Mutating an antibody Fv against an anti-anti-sigma factor

The starting design is an antibody Fv that sits across loops and helices of an anti-anti-sigma factor from the candidate phyla of Bacteria. Its heavy chain mainly covers the loops, and its light chain lies mostly against the helices. Every structure and every effect on binding described here comes from computation rather than experiment.

Target sequence: MADTFQVTVRKEPNYAVLYTDGYINNTGGEKIAQECYKMLDEGIKNFILNLAKSPIVNSVGIAVLIELIERVREDGEKVIFCNCTPVISKTFKIMGLTQYAELYNDEKEAVAHIHS

Starting design: VH: EVKLHQSGAELVNPGASVKISCKAPGYLFLDYPTEWVKQRPGHGLEWIGEIQPYYGETNYNEKFKDKATFTADTSSNTAYMQLSSLTSDDSAVYYCAKDYILYWGQGTTVTVSS VL: DIELTQSPSSMYASLGERVTITCKASQDIKYFLNWFQQKPGKSPKTLIYHASNLMDGVPSRFSGSGSGQDYSLIISSLEFEDMGIYYCLQQYSDPFTFGGGTKLELK

Folding the sequences together gives this model.
């Protein structure tokens, strides 16, 4: 099957929102990370990952996201998540991602957190 | 309690194929990969690969990509692993696992004979 | 591939003894380490996930610790039912890999 994983970006002065569509496995996680690293080099320091269209992840995908979160903590400020399904939220807890980053119900709440 | 039920023991001839099933609870089947693991004395435990039924995506350990084929049937919440071109090296206990290898099936013994 | 090296490969211990089993990874695996127990003729039973989280129904004498490349499973006071083989498993990078096992026998 063809790889259909997509990332769409909305840039703001102090943060960016990444809209993912597809399976967050190793490939999906790397595409997210590459977009964030590019924007870090451009001076954007805060990232919101909107997972409304990514209801499924795997262990390796989460490992890539944790590496991203740590890199952003070092070279920027933070990565946060919104619109996670119950499956994603459980998986992030089991795999320890919630120790690295916060989850918000929707994008509005995530943006509000960035401004606080 | 999570219960994964695997198909029964197989005694097969060299060169044949075998198909092992793994039935999971419906709430666990679609949203999580089914993992497959081989265990032999002297060779420890080896991850064969996984199938994610939601996307239909398979991921094989390179060592097993020409040996194993994964499929899934969402109507029966059952994943399958087919092993082809069997040799004595394929004699092992095969496990399925779910919820990121937290829950294990009871195992399926495959014996490749004369 | 990430190699997991368990130590010791086998050991004898007395009832009531504190037992420590180690698992060393060939690279940082960021707590993506599970411990499971297997008794003869039985399927594996997961004890610990994400390095230190105890599975429901597992006795509190079991615990896990570690970070980076170095992880440990601890049995605070050995019971007869704890005999068997203990394995670590990493799910940080595919292929997922297992330690070689530690056989725990009664002294």
């Amino acid at each position: 099957m063809a790889d259909t994983f997509q990332v769409t970006v909305r840039k703001e002065p102090n943060y960016a929102v990444l809209y993912t569509d597809g399976y967050i496995n190793n490939t999906g996680g790397e595409k997210i990370a590459q977009e964030c690293y590019k924007m870090l080099d451009e001076g954007i320091k805060n990232f919101i990952l909107n997972l409304a269209k990514s209801p499924i992840v795997n262990s390796v995908g989460i490992a890539v996201l944790i590496e991203l979160i740590e890199r952003v903590r070092e070279d920027g400020e933070k990565v946060i998540f919104c619109n996670c399904t119950p499956v994603i939220s459980k998986t992030f807890k089991i795999m320890g991602l919630t120790q690295y980053a916060e989850l918000y119900n929707d994008e509005k709440e995530a943006v509000a957190h960035i401004h606080s | 309690e999570v219960k994964l039920h695997q198909s029964g023991a197989e005694l097969v001839n060299p060169g044949a194929s075998v198909k092992i099933s793994c039935k999971a609870p419906g709430y666990l089947f679609l949203d999580y990969p089914t993992e497959w693991v081989k265990q032999r004395p002297g060779h420890g435990l080896e991850w064969i690969g996984e199938i994610q039924p939601y996307y239909g995506e398979t991921n094989y350990n390179e060592k097993f990509k020409d040996k194993a084929t994964f499929t899934a049937d969402t109507s029966s919440n059952t994943a399958y692993m087919q092993l082809s071109s069997l040799t004595s090296d394929d004699s092992a206990v095969y496990y399925c696992a779910k919820d990121y290898i937290l829950y294990w099936g009871q195992g399926t013994t495959v014996t490749v004979s004369s | 591939d990430i190699e997991l090296t368990q130590s010791p490969s086998s050991m004898y211990a007395s009832l009531g003894e504190r037992v420590t089993i180690t698992c060393k990874a060939s690279q940082d695996i960021k707590y993506f380490l599970n411990w499971f127990q297997q008794k003869p003729g039985k399927s594996p039973k997961t004890l610990i996930y994400h390095a230190s989280n105890l599975m429901d129904g597992v006795p509190s004498r079991f615990s896990g610790s570690g970070s980076g490349q170095d992880y440990s499973l601890i049995i605070s006071s050995l019971e007869f039912e704890d005999m068997g083989i203990y394995y670590c498993l990493q799910q940080y990078s595919d292929p997922f890999t297992f330690g070689g096992g530690t056989k725990l026998e009664l002294k």

Numbering is sequential along each chain and follows no antibody scheme. Binder residues are marked heavy or light, and all others belong to the target.

Heavy CDR2 lies over Y23 and I56, while heavy Y100 in CDR3 reaches between the V57 loop and the helix bearing T91 and M95. Light F32 touches M95 too, along with I62, A63 and I66. Salt bridges join heavy D99 to K90 and light K30 to E70. This design is the first baseline, and each variant is compared with the baseline of the moment.

Heavy Y55F, in CDR2, is expected to reduce affinity, so tyrosine stays. Either ring rests against G22, Y23 and I56, and light F32 adds a contact with S59. These contacts do not explain the cost of removing the hydroxyl.

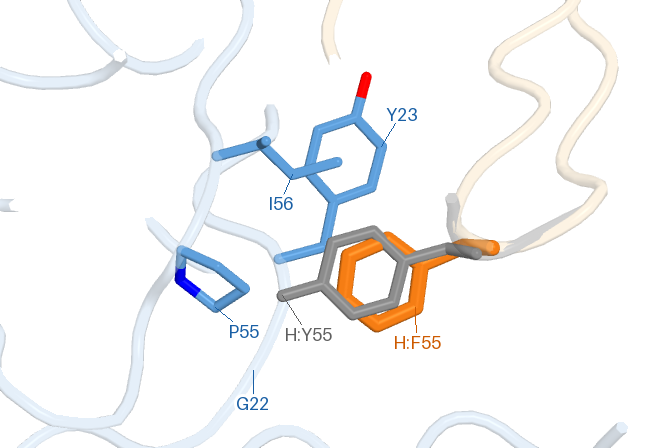
Heavy Y55F beside G22, Y23, P55 and I56, with the old side chain gray, the new one orange and target residues blue. These views use one predicted model apiece and draw its polar contacts as dashes; the discussion ignores those that don't recur across predictions.

With heavy P33Q, in CDR1, predicted binding is stronger, and the variant becomes the baseline. Proline only grazes Y23, whereas glutamine lies against N58. Heavy Y100 also gains S59, while heavy Y54 loses P55. The longer polar side chain probably helps by reaching a polar part of the loop that proline cannot.

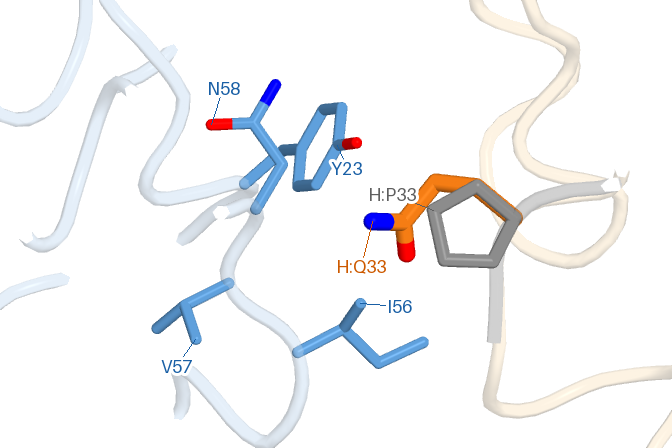
Heavy P33Q with Y23, I56, V57 and N58.

Light Q91Y, in CDR3, is predicted to be severely damaging and is discarded. The glutamine's backbone forms a hydrogen bond with S59. The variant cannot be placed reliably on the target, so its contacts are unknown, though a bulky ring may simply lack room here.

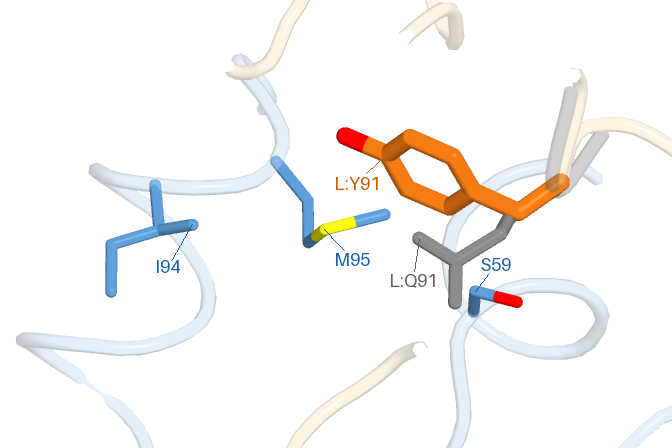
Light Q91Y, overlaid on the baseline pose, near S59, I94 and M95.

Heavy Y100F is expected to enhance affinity greatly and is carried forward. Tyrosine hydrogen-bonds to the V57 backbone and touches N58, S59, T91 and M95. Phenylalanine gives up the bond, keeps the other neighbors and packs against V57 and I62 as well. Elsewhere, heavy Q33 gains a hydrogen bond to Y23 and light D94 meets V60, while heavy L102 leaves I94. A buried hydroxyl must repay the cost of shedding water, and in this partly hydrophobic site it apparently does not.

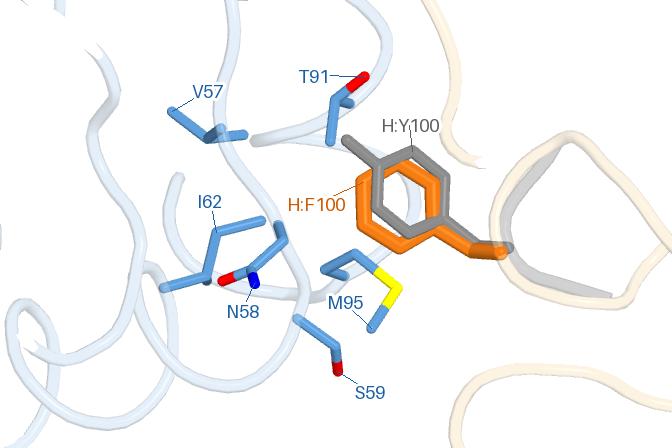
Heavy Y100F among V57, N58, S59, I62, T91 and M95.

Light Y92F, in CDR3, leaves predicted binding about the same, and the baseline stands. The ring stays on A63 but loses its hydrogen bond to E67. That bond seems to be worth little, perhaps because water satisfies the glutamate equally well.

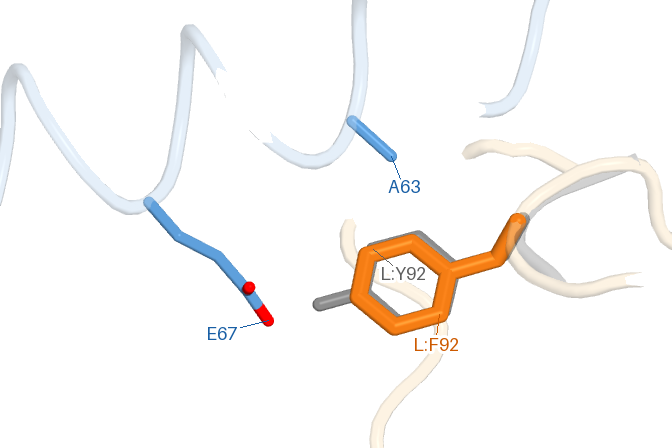
Light Y92F next to A63 and E67.

Light D94F, in the same loop, is predicted to be tolerated without benefit and is not kept. Both side chains touch V60. Heavy E57 gains a hydrogen bond to N25 and light F32 reaches S59, but the bonds from heavy Q33 to Y23 and heavy E50 to N58 disappear, as does the contact of heavy F100 with I62. Gains and losses may cancel.

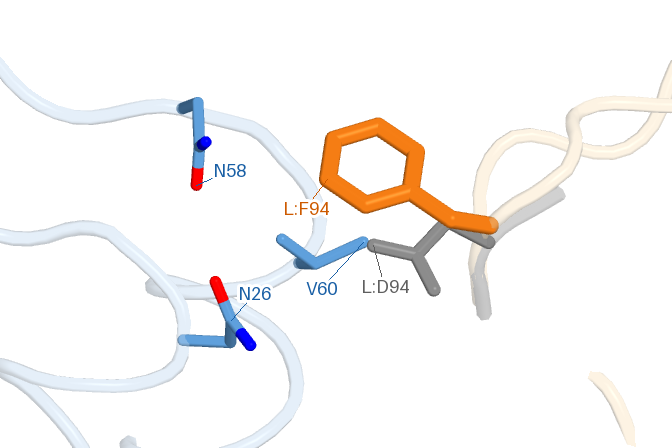
Light D94F with N26, N58 and V60.

The light F32L variant, altered in CDR1, is expected to be a much weaker binder and is set aside. Leucine retains A63, I66 and M95 but no longer reaches I62. New contacts from heavy E57 to N25 and heavy L102 to I94 do not compensate. The broad ring probably fills this hydrophobic patch better than a smaller, branched side chain.

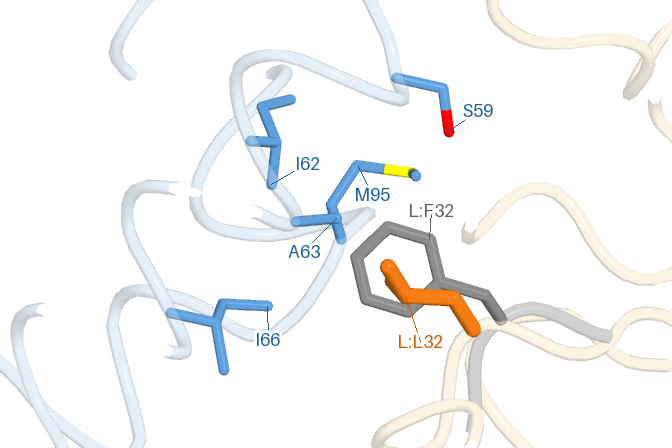
Light F32L facing S59, I62, A63, I66 and M95.

With heavy F100M, predicted binding is weaker, so phenylalanine remains. Methionine keeps N58, S59, T91 and M95 but loses V57 and I62. Heavy Y32 also loses a hydrogen bond to K90, while heavy L102 regains I94. Taken with the tyrosine result, this suggests that the site prefers a side chain that is both rigid and nonpolar.

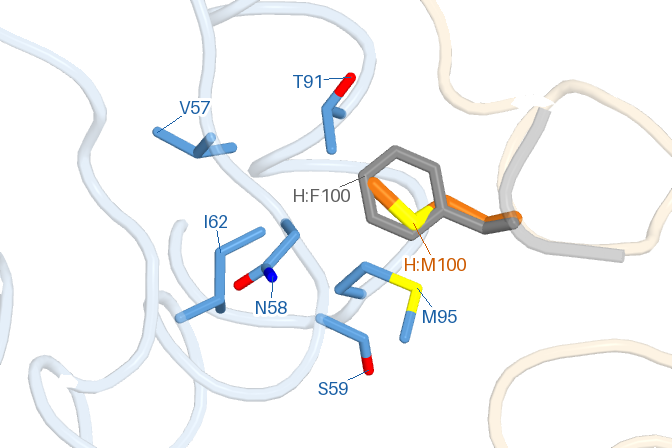
Heavy F100M among V57, N58, S59, I62, T91 and M95.

Heavy D99Q and I101F, combined with light Y92F and F96L, are predicted to be advantageous, and all four CDR3 mutations enter the baseline. Heavy Q99 trades the K90 salt bridge for a faint touch on K90 and I94, and heavy position 101 has no persistent target contact before or after. Light F92 keeps A63 and lies against E67 without bonding to it. Light L96 only brushes S59 and V60, where phenylalanine packed. The bond from heavy Y32 to K90 and the contact of light D94 with V60 also go. These changes, mostly losses, do not explain the gain, and no single mutation can be credited.

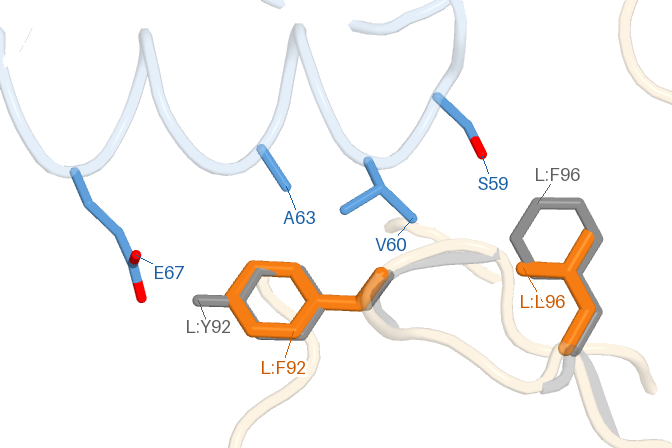
Light Y92F and light F96L with S59, V60, A63 and E67.

Light F32Y is expected to reduce affinity sharply and is dropped. Tyrosine keeps A63, I66 and M95 and adds both an S59 contact and a hydrogen bond to the M95 backbone. Like leucine, however, it loses I62. The shared loss suggests that close nonpolar packing matters more here than an extra hydrogen bond.

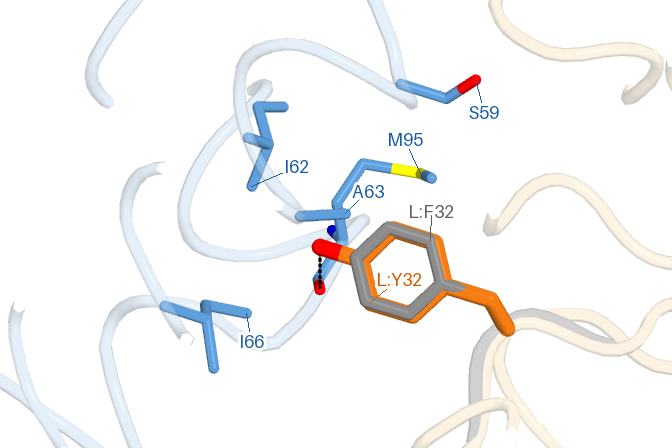
Light F32Y facing S59, I62, A63, I66 and M95.

Heavy Y54R, in CDR2, makes little difference to predicted binding, and tyrosine is retained. Arginine preserves the contact with I56 and adds P55, so its long aliphatic stem can presumably stand in for the ring.

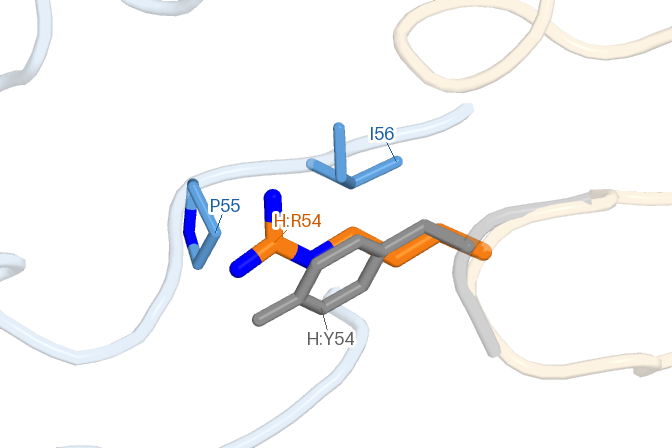
Heavy Y54R beside P55 and I56.

Light F92Y, a return to the starting residue, is predicted to be neutral, and the baseline keeps phenylalanine. Both rings touch A63 and E67, and tyrosine restores the hydrogen bond to E67. Tested in both directions, this hydroxyl appears dispensable.

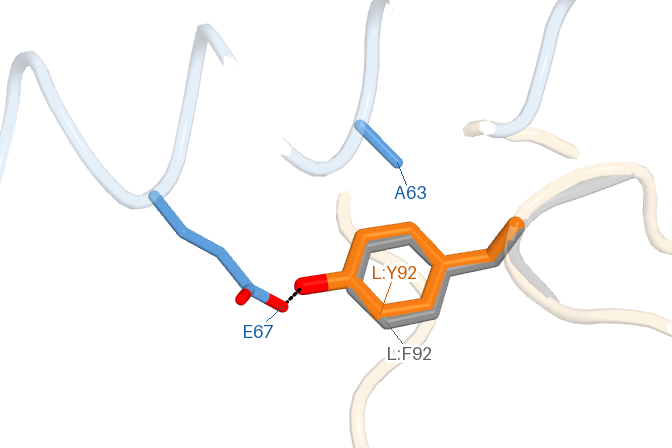
Light F92Y next to A63 and E67.

Heavy Y32E and Y54D with light Y49S and L96D give much weaker predicted binding, and none is kept. Heavy E32 still touches V87, but heavy D54 nearly loses I56. Light S49, in the framework, stays on I94 and adds a bond to its backbone, while light D96 loses even the faint contact with S59 and V60. Heavy Q33 shifts from N58 to the V57 backbone, and heavy Q99 settles against K90 and I94. The links from heavy E50 to N58 and light K30 to E70 break. Three new carboxylates near hydrophobic target residues may be costly, although their effects cannot be separated.

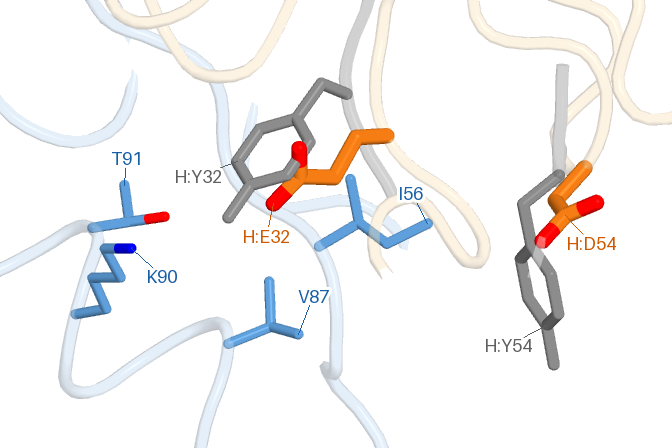
Heavy Y32E and heavy Y54D with I56, V87, K90 and T91.

Light H50N, in CDR2, is predicted to be tolerated, with no gain to displace the baseline. Histidine touches M95 and G96 and hydrogen-bonds to the M95 backbone. Asparagine keeps only the packing against M95, which suggests that the other contacts contribute little.

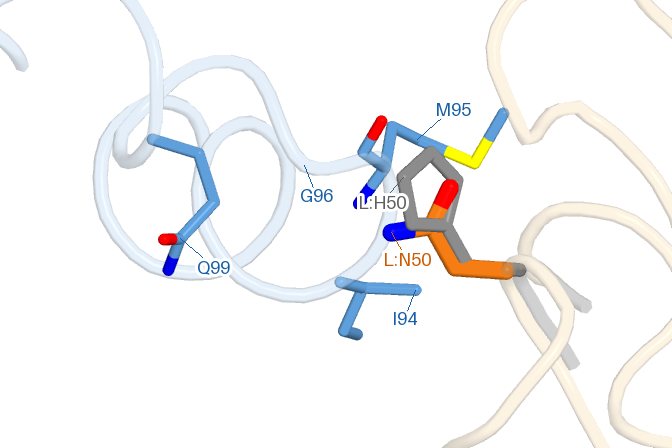
Light H50N near I94, M95, G96 and Q99.

The variant with heavy Y32Q, E50V and L102E plus light L96F is expected to be a far weaker binder and is not adopted. Heavy Q32 keeps V87 and adds a hydrogen bond to T91, heavy E102 exchanges packing against I94 for a salt bridge with K90, and light F96 only skims S59. Heavy V50 cannot replace the glutamate's bond to N58. Heavy Q33 loses both Y23 and N58, and light K30 loses E70, although heavy Y55 and E57 gain bonds to Y23 and light Y49 reaches K93. The disruption around N58 and E70 may outweigh the new bonds, but no one mutation can be blamed.

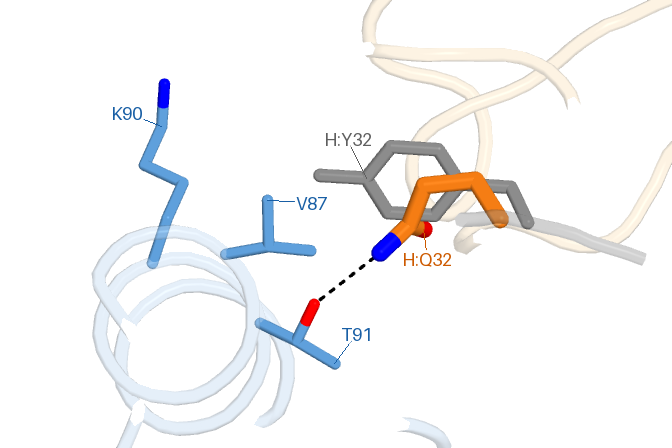
Heavy Y32Q with V87, K90 and T91.

The best design overall carries heavy P33Q, D99Q, Y100F and I101F with light Y92F and F96L. Its predicted binding is much stronger than that of the starting design, and its interface is modelled with confidence.

Final design: VH: EVKLHQSGAELVNPGASVKISCKAPGYLFLDYQTEWVKQRPGHGLEWIGEIQPYYGETNYNEKFKDKATFTADTSSNTAYMQLSSLTSDDSAVYYCAKQFFLYWGQGTTVTVSS VL: DIELTQSPSSMYASLGERVTITCKASQDIKYFLNWFQQKPGKSPKTLIYHASNLMDGVPSRFSGSGSGQDYSLIISSLEFEDMGIYYCLQQFSDPLTFGGGTKLELK

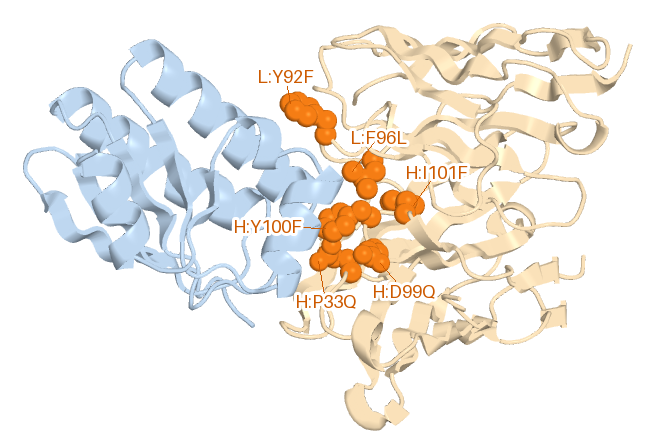
The final complex, with the target pale blue, the binder pale orange and the side chains that differ from the start as orange spheres.

Against this target, the predictions favor phenylalanine at two positions that meet M95: heavy 100, beside N58, S59 and T91, and light 32, against I62, A63 and I66. Around these rings they favor glutamine at heavy 33 to reach Y23 and N58, tyrosine at heavy 55, and glutamine at light 91 beside S59. Heavy E50 and light K30 also seem worth keeping for their bonds to N58 and E70, though that evidence is indirect. Heavy 54 and light 50, 92 and 94 accept the single substitutions tried.

The predictions argue against adding a hydroxyl to either central ring or replacing it with an aliphatic side chain, against a bulky ring at light 91 and, more tentatively, against several new acidic residues near hydrophobic surface. On the whole, they favor well-fitted nonpolar packing over additional hydrogen bonds.